Design review of a minibinder for sirohydrochlorin cobaltochelatase

The target surface covered by the binder consisted mainly of two helices and the loops following them, with small residues and exposed backbone lying among charged and hydrophobic side chains. The target was sirohydrochlorin cobaltochelatase from Planctomycetota, possibly a single domain of it, and the binder was a helical miniprotein of 64 residues. All structures and effects on binding came from computer prediction, and none was measured.

Target sequence: MPTALLLIAHGSRRPEANADLEFVATALRERGRYPIVRVSYLELAEPNIETGGAQCVGTGATDVILVPYFLSPGVHVAEDLTEARDTLGARFPGVRFVLAEPLGRHPLLVDVVEQRASESLGRR

Starting binder: SKKLSLSEYKKAIIDGFWEALKAGDSEEDVERAFQNIMRMAKNDPEMQKVIREAYEEVMREKSQ

Backbone model:
Amino acid sequence: MPTALLLIAHGSRRPEANADLEFVATALRERGRYPIVRVSYLELAEPNIETGGAQCVGTGATDVILVPYFLSPGVHVAEDLTEARDTLGARFPGVRFVLAEPLGRHPLLVDVVEQRASESLGRR
Amino acid sequence: SKKLSLSEYKKAIIDGFWEALKAGDSEEDVERAFQNIMRMAKNDPEMQKVIREAYEEVMREKSQ
């Protein structure tokens, strides 16, 4: 049963800001646990979440995990994410769309913060 | 988020079929996926028409 990851960022009119999500997607594809990894954006960039979900279905995915690339989405963003999942589920009822937790307070993010701080002290 | 039209769904599904082929899926694998997706949309004749059109377009272009 192929599982796809659909990564979701807020979106930006600046391509450089959107490139961060593509970097993460590429790294995840290279790790090989999820060979189907696509990106999508809540607004301001293509594809939007509904389009990205349909693209995943077209690859043959039967499970699509929507992964918010957000630290802490606000109430309206969280509602938009849930609505997108439900809309895709209504269009493709045989596909399971799962909305993952946002990045939030994950312990690995604490490690990232410490590492970035350490790099700044050792930077040439 | 913006609600997609059926033509926007068709384009997205076409992109998915091409991604599967480029990733090394055989034509038989893509046909099986097409049939599974049709079953997953069995209560939506308009979406079924869209899925069929997308599949036929991809297969026609691949054969060229």

Each mutant was made from, and compared with, the best design so far, called the reference.

The first mutant changed Met40 to His in the binder's second helix. The methionine had packed against the target's Thr62, Gly94 and Val95, with a backbone hydrogen bond to Gly94. The mutant was predicted to bind more strongly than the start and became the reference. Histidine gave up Thr62, kept the rest and added a hydrogen bond to the Gly94 backbone, so a polar ring may have suited this exposed loop.

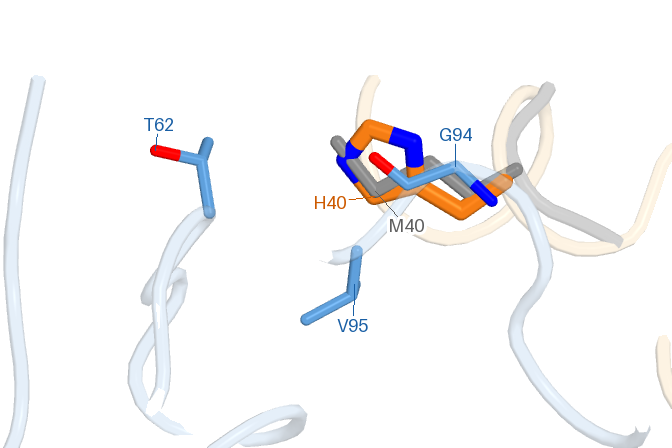
Met40 to His near the target's Thr62, Gly94 and Val95, with the old side chain gray, the new one orange and target residues blue. The close-ups each come from a single predicted structure, whose polar contacts are dashed; a bond that most other predictions lack is treated as absent in the text.

Ile37 to Asp, in the same helix, replaced a side chain resting on the target's Val57 and Gly58. The swap appeared severely detrimental to predicted binding, and no reliable complex emerged. A carboxylate there would probably have lost water without finding a compensating partner.

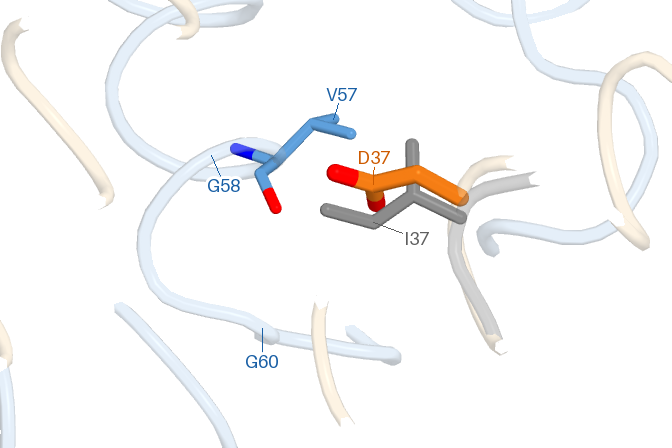
Ile37 to Asp, laid onto the reference pose, near the target's Val57, Gly58 and Gly60.

Lys2 to Arg, in the binder's opening loop, came with Ala41 to Asn in its second helix. The lysine had grazed the target's Asn48 and Glu50, and the alanine its Arg91. Introducing the pair greatly increased predicted affinity, and both were carried forward. Arg2 stayed peripheral, while Asn41 lightly touched the target's Arg91, Phe92 and Pro93. The binder's His40 lost its added hydrogen bond and its Val95 contact, and Ile37 left Gly58. These contacts did not explain the gain, and this mutant alone could not assign it to either swap.

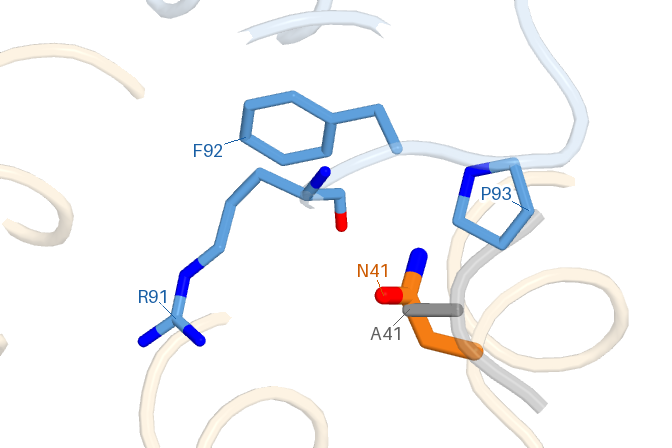
Ala41 to Asn beside the target's Arg91, Phe92 and Pro93.

Ala33 to Ile enlarged a second-helix residue that had only brushed the target's Gly60. Predicted binding went up, and this mutant became the reference. Isoleucine packed on Gly60, plausibly covering backbone that alanine could hardly reach. Other contacts shifted too, with the binder's Phe17 settling on the target's Gly58 and its Met47 on Phe92.

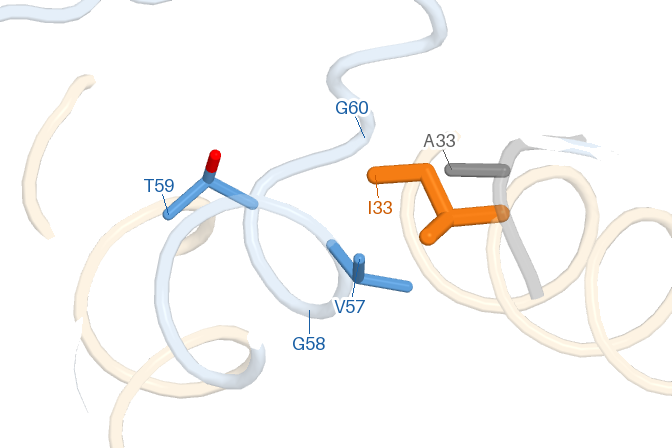
Ala33 to Ile beside the target's loop from Val57 to Gly60.

Ile37 to Ala shortened the side chain lying against the target's Val57. The mutant was expected to bind more weakly than the reference, which was kept. Alanine made no lasting contact, and the binder lost both the packing of Phe17 on Gly58 and a hydrogen bond that Asn41 by then made to the target's Arg91 backbone. Together with the aspartate result, this suggested a need for hydrophobic bulk.

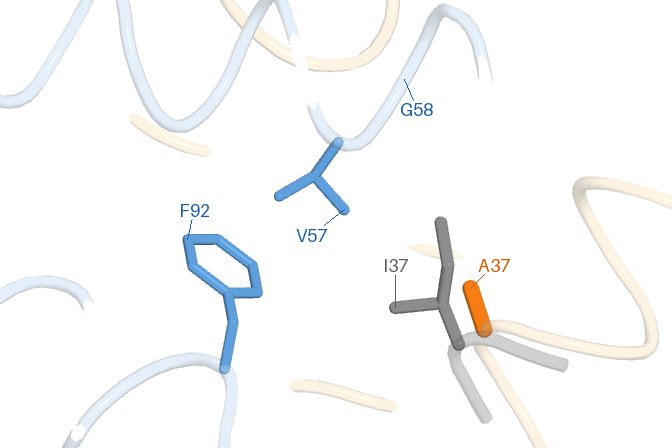
Ile37 to Ala near the target's Val57, Gly58 and Phe92.

Gly16 to Asp added a side chain where the binder's first helix skimmed the target's Gln55, Gly58 and Thr59. The swap appeared highly detrimental in the model, which could no longer place the binder with confidence. The backbones probably approached too closely to admit a charged side chain.

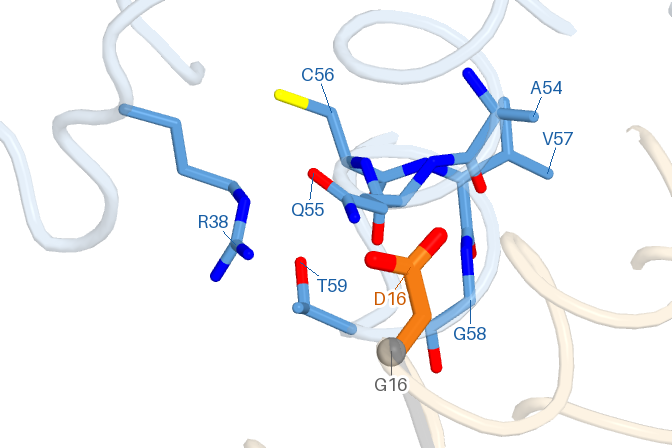
Gly16 to Asp, laid onto the reference pose, near the target's Arg38 and Ala54 through Thr59.

Tyr9 to Trp and Glu19 to Gln were paired in the first helix. The tyrosine had hydrogen-bonded to the target's Glu50 and packed on Ala54, Arg91 and Phe92, while the glutamate had leaned on Thr59. Introducing them left predicted affinity about unchanged, and neither was kept. Gln19 still touched Thr59. Trp9 reached the target's Thr87 and Leu88 as well, but both it and the binder's Leu4 lacked the earlier hydrogen bonds to Glu50. Broader packing may have offset the polar losses.

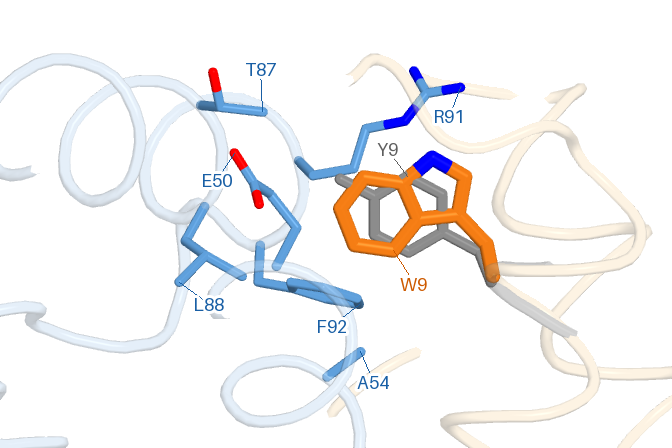
Tyr9 to Trp among the target's Glu50, Ala54, Thr87, Leu88, Arg91 and Phe92.

Arg2 to Lys and Lys3 to Glu altered the opening loop, where both residues had grazed the target's Glu50 and the arginine also Asn48. Computed binding stayed put, as did the reference. Glu3 formed a salt bridge with the target's Arg91, and the Lys2 backbone bonded to Glu50, while the binder's Leu4 and Tyr9 lost their hydrogen bonds to it. The loop seemed to trade one set of polar contacts for another.

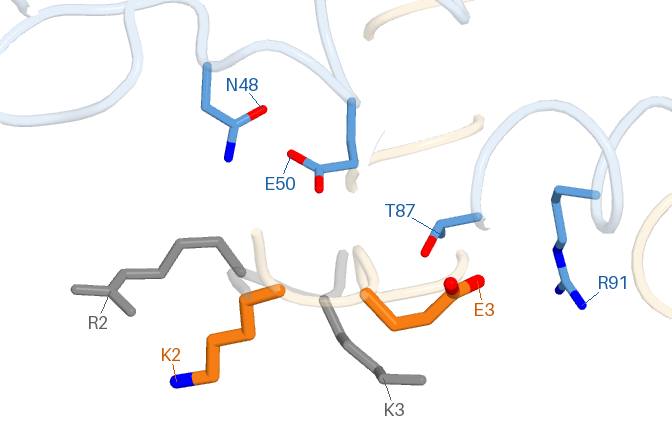
Arg2 to Lys and Lys3 to Glu near the target's Asn48, Glu50, Thr87 and Arg91.

Asp44 to Tyr, in the loop after the binder's second helix, replaced a salt-bridge partner of the target's Arg91. Weaker binding than the reference was predicted, and the swap was dropped. Tyrosine merely brushed the target's Pro93, which probably could not repay the lost charge pair.

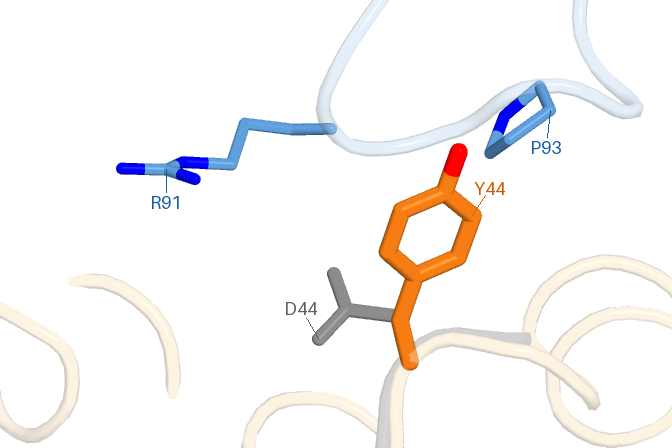
Asp44 to Tyr near the target's Arg91 and Pro93.

Gly16 to Arg was combined with Asn41 to Thr. The glycine had lain close to the target's Gln55, Gly58 and Thr59, and the asparagine had bonded to the Arg91 backbone. The pair appeared very damaging to predicted binding and gave no dependable pose. Crowding at position 16 would fit the aspartate result, although the threonine could also have contributed.

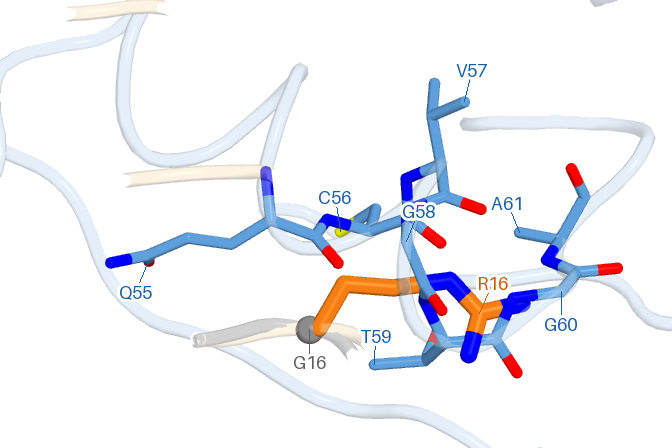
Gly16 to Arg, laid onto the reference pose, beside the target's Gln55 through Ala61.

Asp25 to Gly removed a side chain from the loop between the binder's first two helices, where it had just reached the target's Thr59. Introducing glycine left modelled affinity essentially unchanged, and the reference stood. The faint contact disappeared, suggesting that it had contributed little.

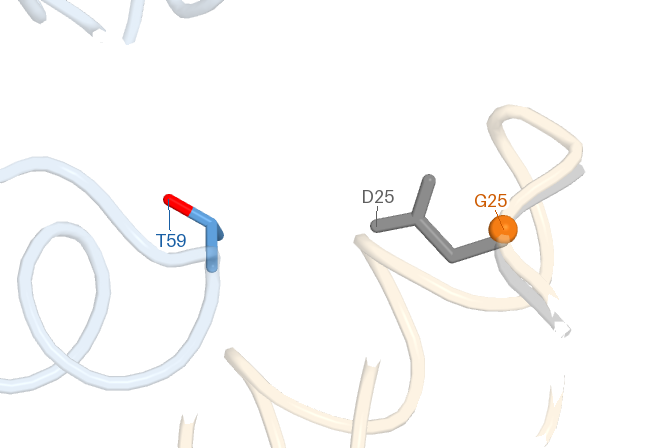
Asp25 to Gly near the target's Thr59.

Asn41 to Ala restored the starting residue in place of the amide bonded to the target's Arg91 backbone. Predicted binding went down, so asparagine stayed. Alanine only grazed Arg91 and Pro93. The binder's Phe17 lost its packing on Gly58, and new contacts from its Gly16, Ile37 and His40 apparently did not compensate. This isolated a benefit of Asn41, plausibly because an amide complements exposed backbone.

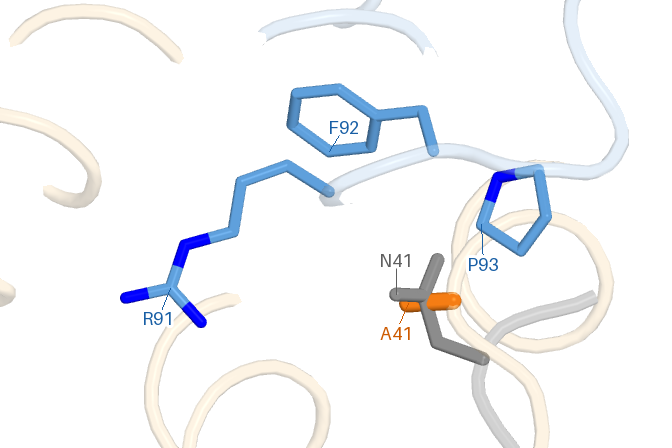
Asn41 to Ala beside the target's Arg91, Phe92 and Pro93.

Glu19 to Trp put a large ring where the glutamate had rested on the target's Thr59. The mutant was expected to bind less well than the reference and was set aside. Tryptophan packed on the target's Ile36, Arg38 and Thr59, and the binder's Gly16 gained a backbone hydrogen bond to Thr59. The contacts did not account for the decline, though losing an acid near Arg38 might have mattered.

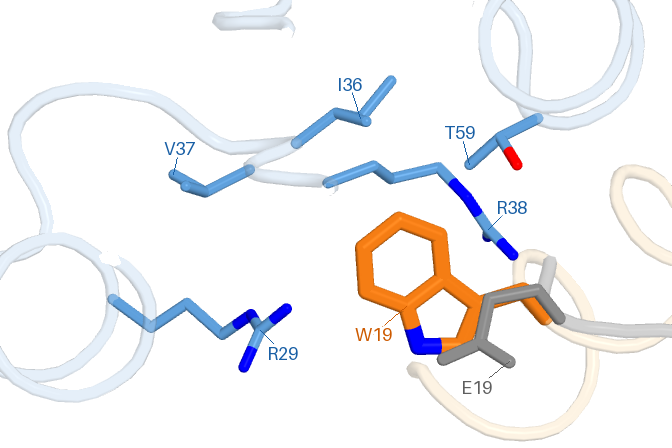
Glu19 to Trp near the target's Arg29, Ile36, Val37, Arg38 and Thr59.

Asn41 to Phe exchanged the hydrogen-bond partner of the target's Arg91 backbone for an aromatic ring. It appeared detrimental to predicted binding and was not kept. Phenylalanine packed on the target's Arg91, Phe92 and Pro93, and the binder's Ile13 reached Val57. Since both a smaller and a larger nonpolar residue fell short, polarity and fit seemed to matter more than contact area.

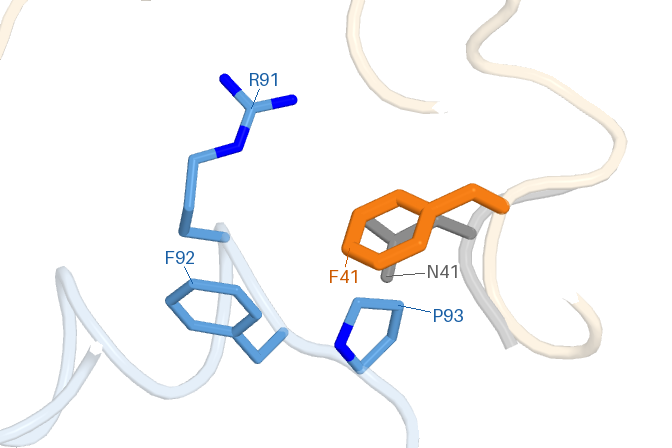
Asn41 to Phe against the target's Arg91, Phe92 and Pro93.

Ala12 to Val and Glu19 to Arg changed first-helix residues that had packed on the target's Thr51 and Ala54 and on its Thr59, respectively. Introducing both sharply decreased predicted affinity and left no trustworthy pose. Valine may have crowded the target helix, or arginine may have been repelled by the target's Arg38, but the effects could not be separated.

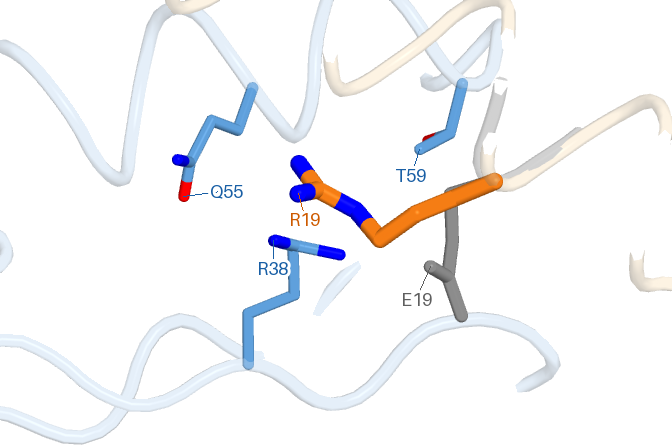
Glu19 to Arg, laid onto the reference pose, near the target's Arg38, Gln55 and Thr59.

Tyr9 to Asp came with Ala12 to Thr. The tyrosine had bridged the target's Glu50, Ala54, Arg91 and Phe92, and the alanine had sat against Thr51 and Ala54. Computed binding went down steeply, with no confident placement of the binder. Aspartate removed aromatic packing and would have put like charge near Glu50, while threonine, like valine, added a branch at a snug site. Either could have been responsible.

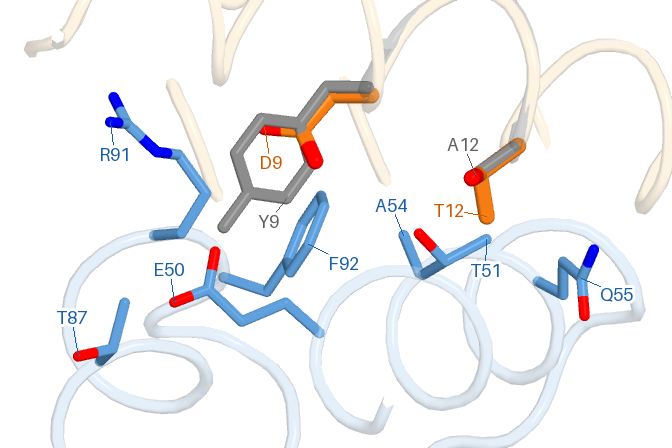
Tyr9 to Asp and Ala12 to Thr, laid onto the reference pose, near the target's Glu50, Thr51, Ala54, Arg91 and Phe92.

Lys3 to Arg and Leu6 to Gln changed residues that had lightly touched the target's Glu50 and Arg91, respectively. The mutant was predicted to bind on par with the reference and was not adopted. Arg3 sat near the like-charged Arg91, and Gln6 held no contact, consistent with both being peripheral. The binder's Leu4 and Asn41 lost their hydrogen bonds without evident cost.

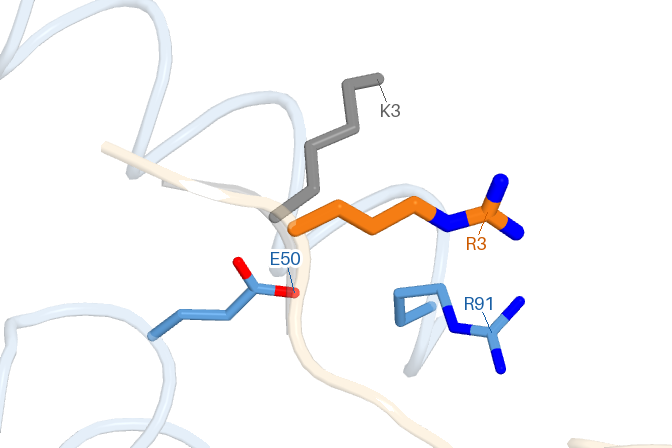
Lys3 to Arg near the target's Glu50 and Arg91.

Asp25 to Asn neutralized the loop residue at the edge of the target's Thr59. The swap appeared inconsequential for predicted binding, and the reference was retained. Like glycine, asparagine made no persistent contact. The binder's Asn41 again lost its hydrogen bond, so that bond alone probably did not explain the preference at position 41.

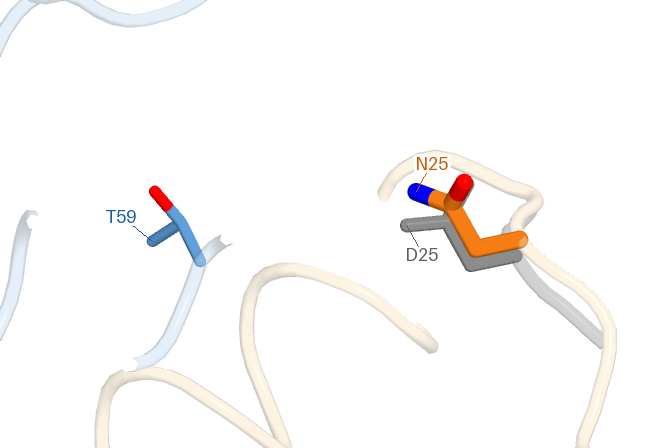
Asp25 to Asn near the target's Thr59.

His40 to Met and Asn41 to Ala restored the starting residues where histidine had packed on the target's Gly94 and asparagine had bonded to its Arg91 backbone. Introducing them decreased predicted affinity, and both were discarded. Met40 regained Thr62 and Val95, but Ala41 had no stable contact, and the binder's Phe17 and Met47 lost packing on Gly58 and Phe92. Because Asn41 to Ala had fared worse by itself, the methionine's share remained uncertain.

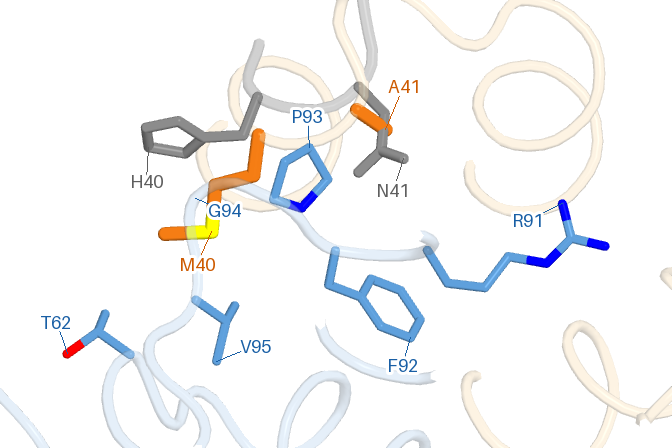
His40 to Met and Asn41 to Ala near the target's Thr62 and Arg91 through Val95.

The best design overall was the fourth mutant, carrying Lys2 to Arg, Ala33 to Ile, Met40 to His and Ala41 to Asn. It had a confidently modelled interface and was predicted to bind far better than the start.

Final binder: SRKLSLSEYKKAIIDGFWEALKAGDSEEDVERIFQNIMRHNKNDPEMQKVIREAYEEVMREKSQ

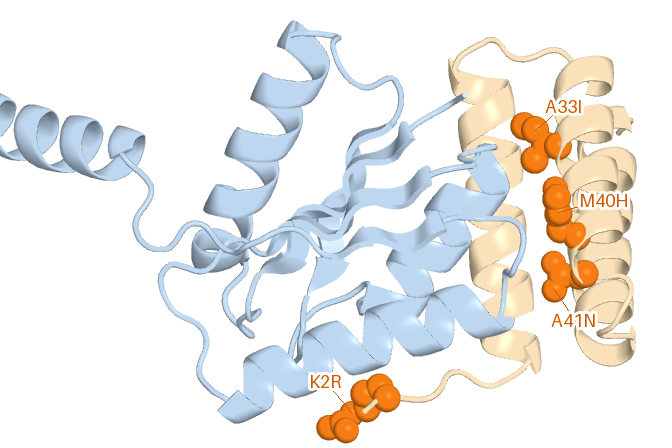
The final complex, with the target pale blue, the binder pale orange and side chains that differ from the start as orange spheres.

The predictions favored a binder that fitted closely around the target's Val57 to Gly60, with glycine at binder position 16 and hydrophobic bulk from Ile33 and Ile37. Along the target's Arg91 to Gly94 they favored polar partners: Asn41, the acidic Asp44 and, less certainly, His40. Paired swaps pointed to an aromatic residue at binder position 9, between the target's Glu50 and Phe92, and a small alanine at 12. Binder positions 2, 3, 6 and 25 looked tolerant. The changes to avoid were charge at binder positions 16 or 37, alanine at 37 or 41, and large rings at 19, 41 or 44, with branched residues at 12 and arginine at 19 also suspect. Extra contact area by itself was no assurance of better predicted binding.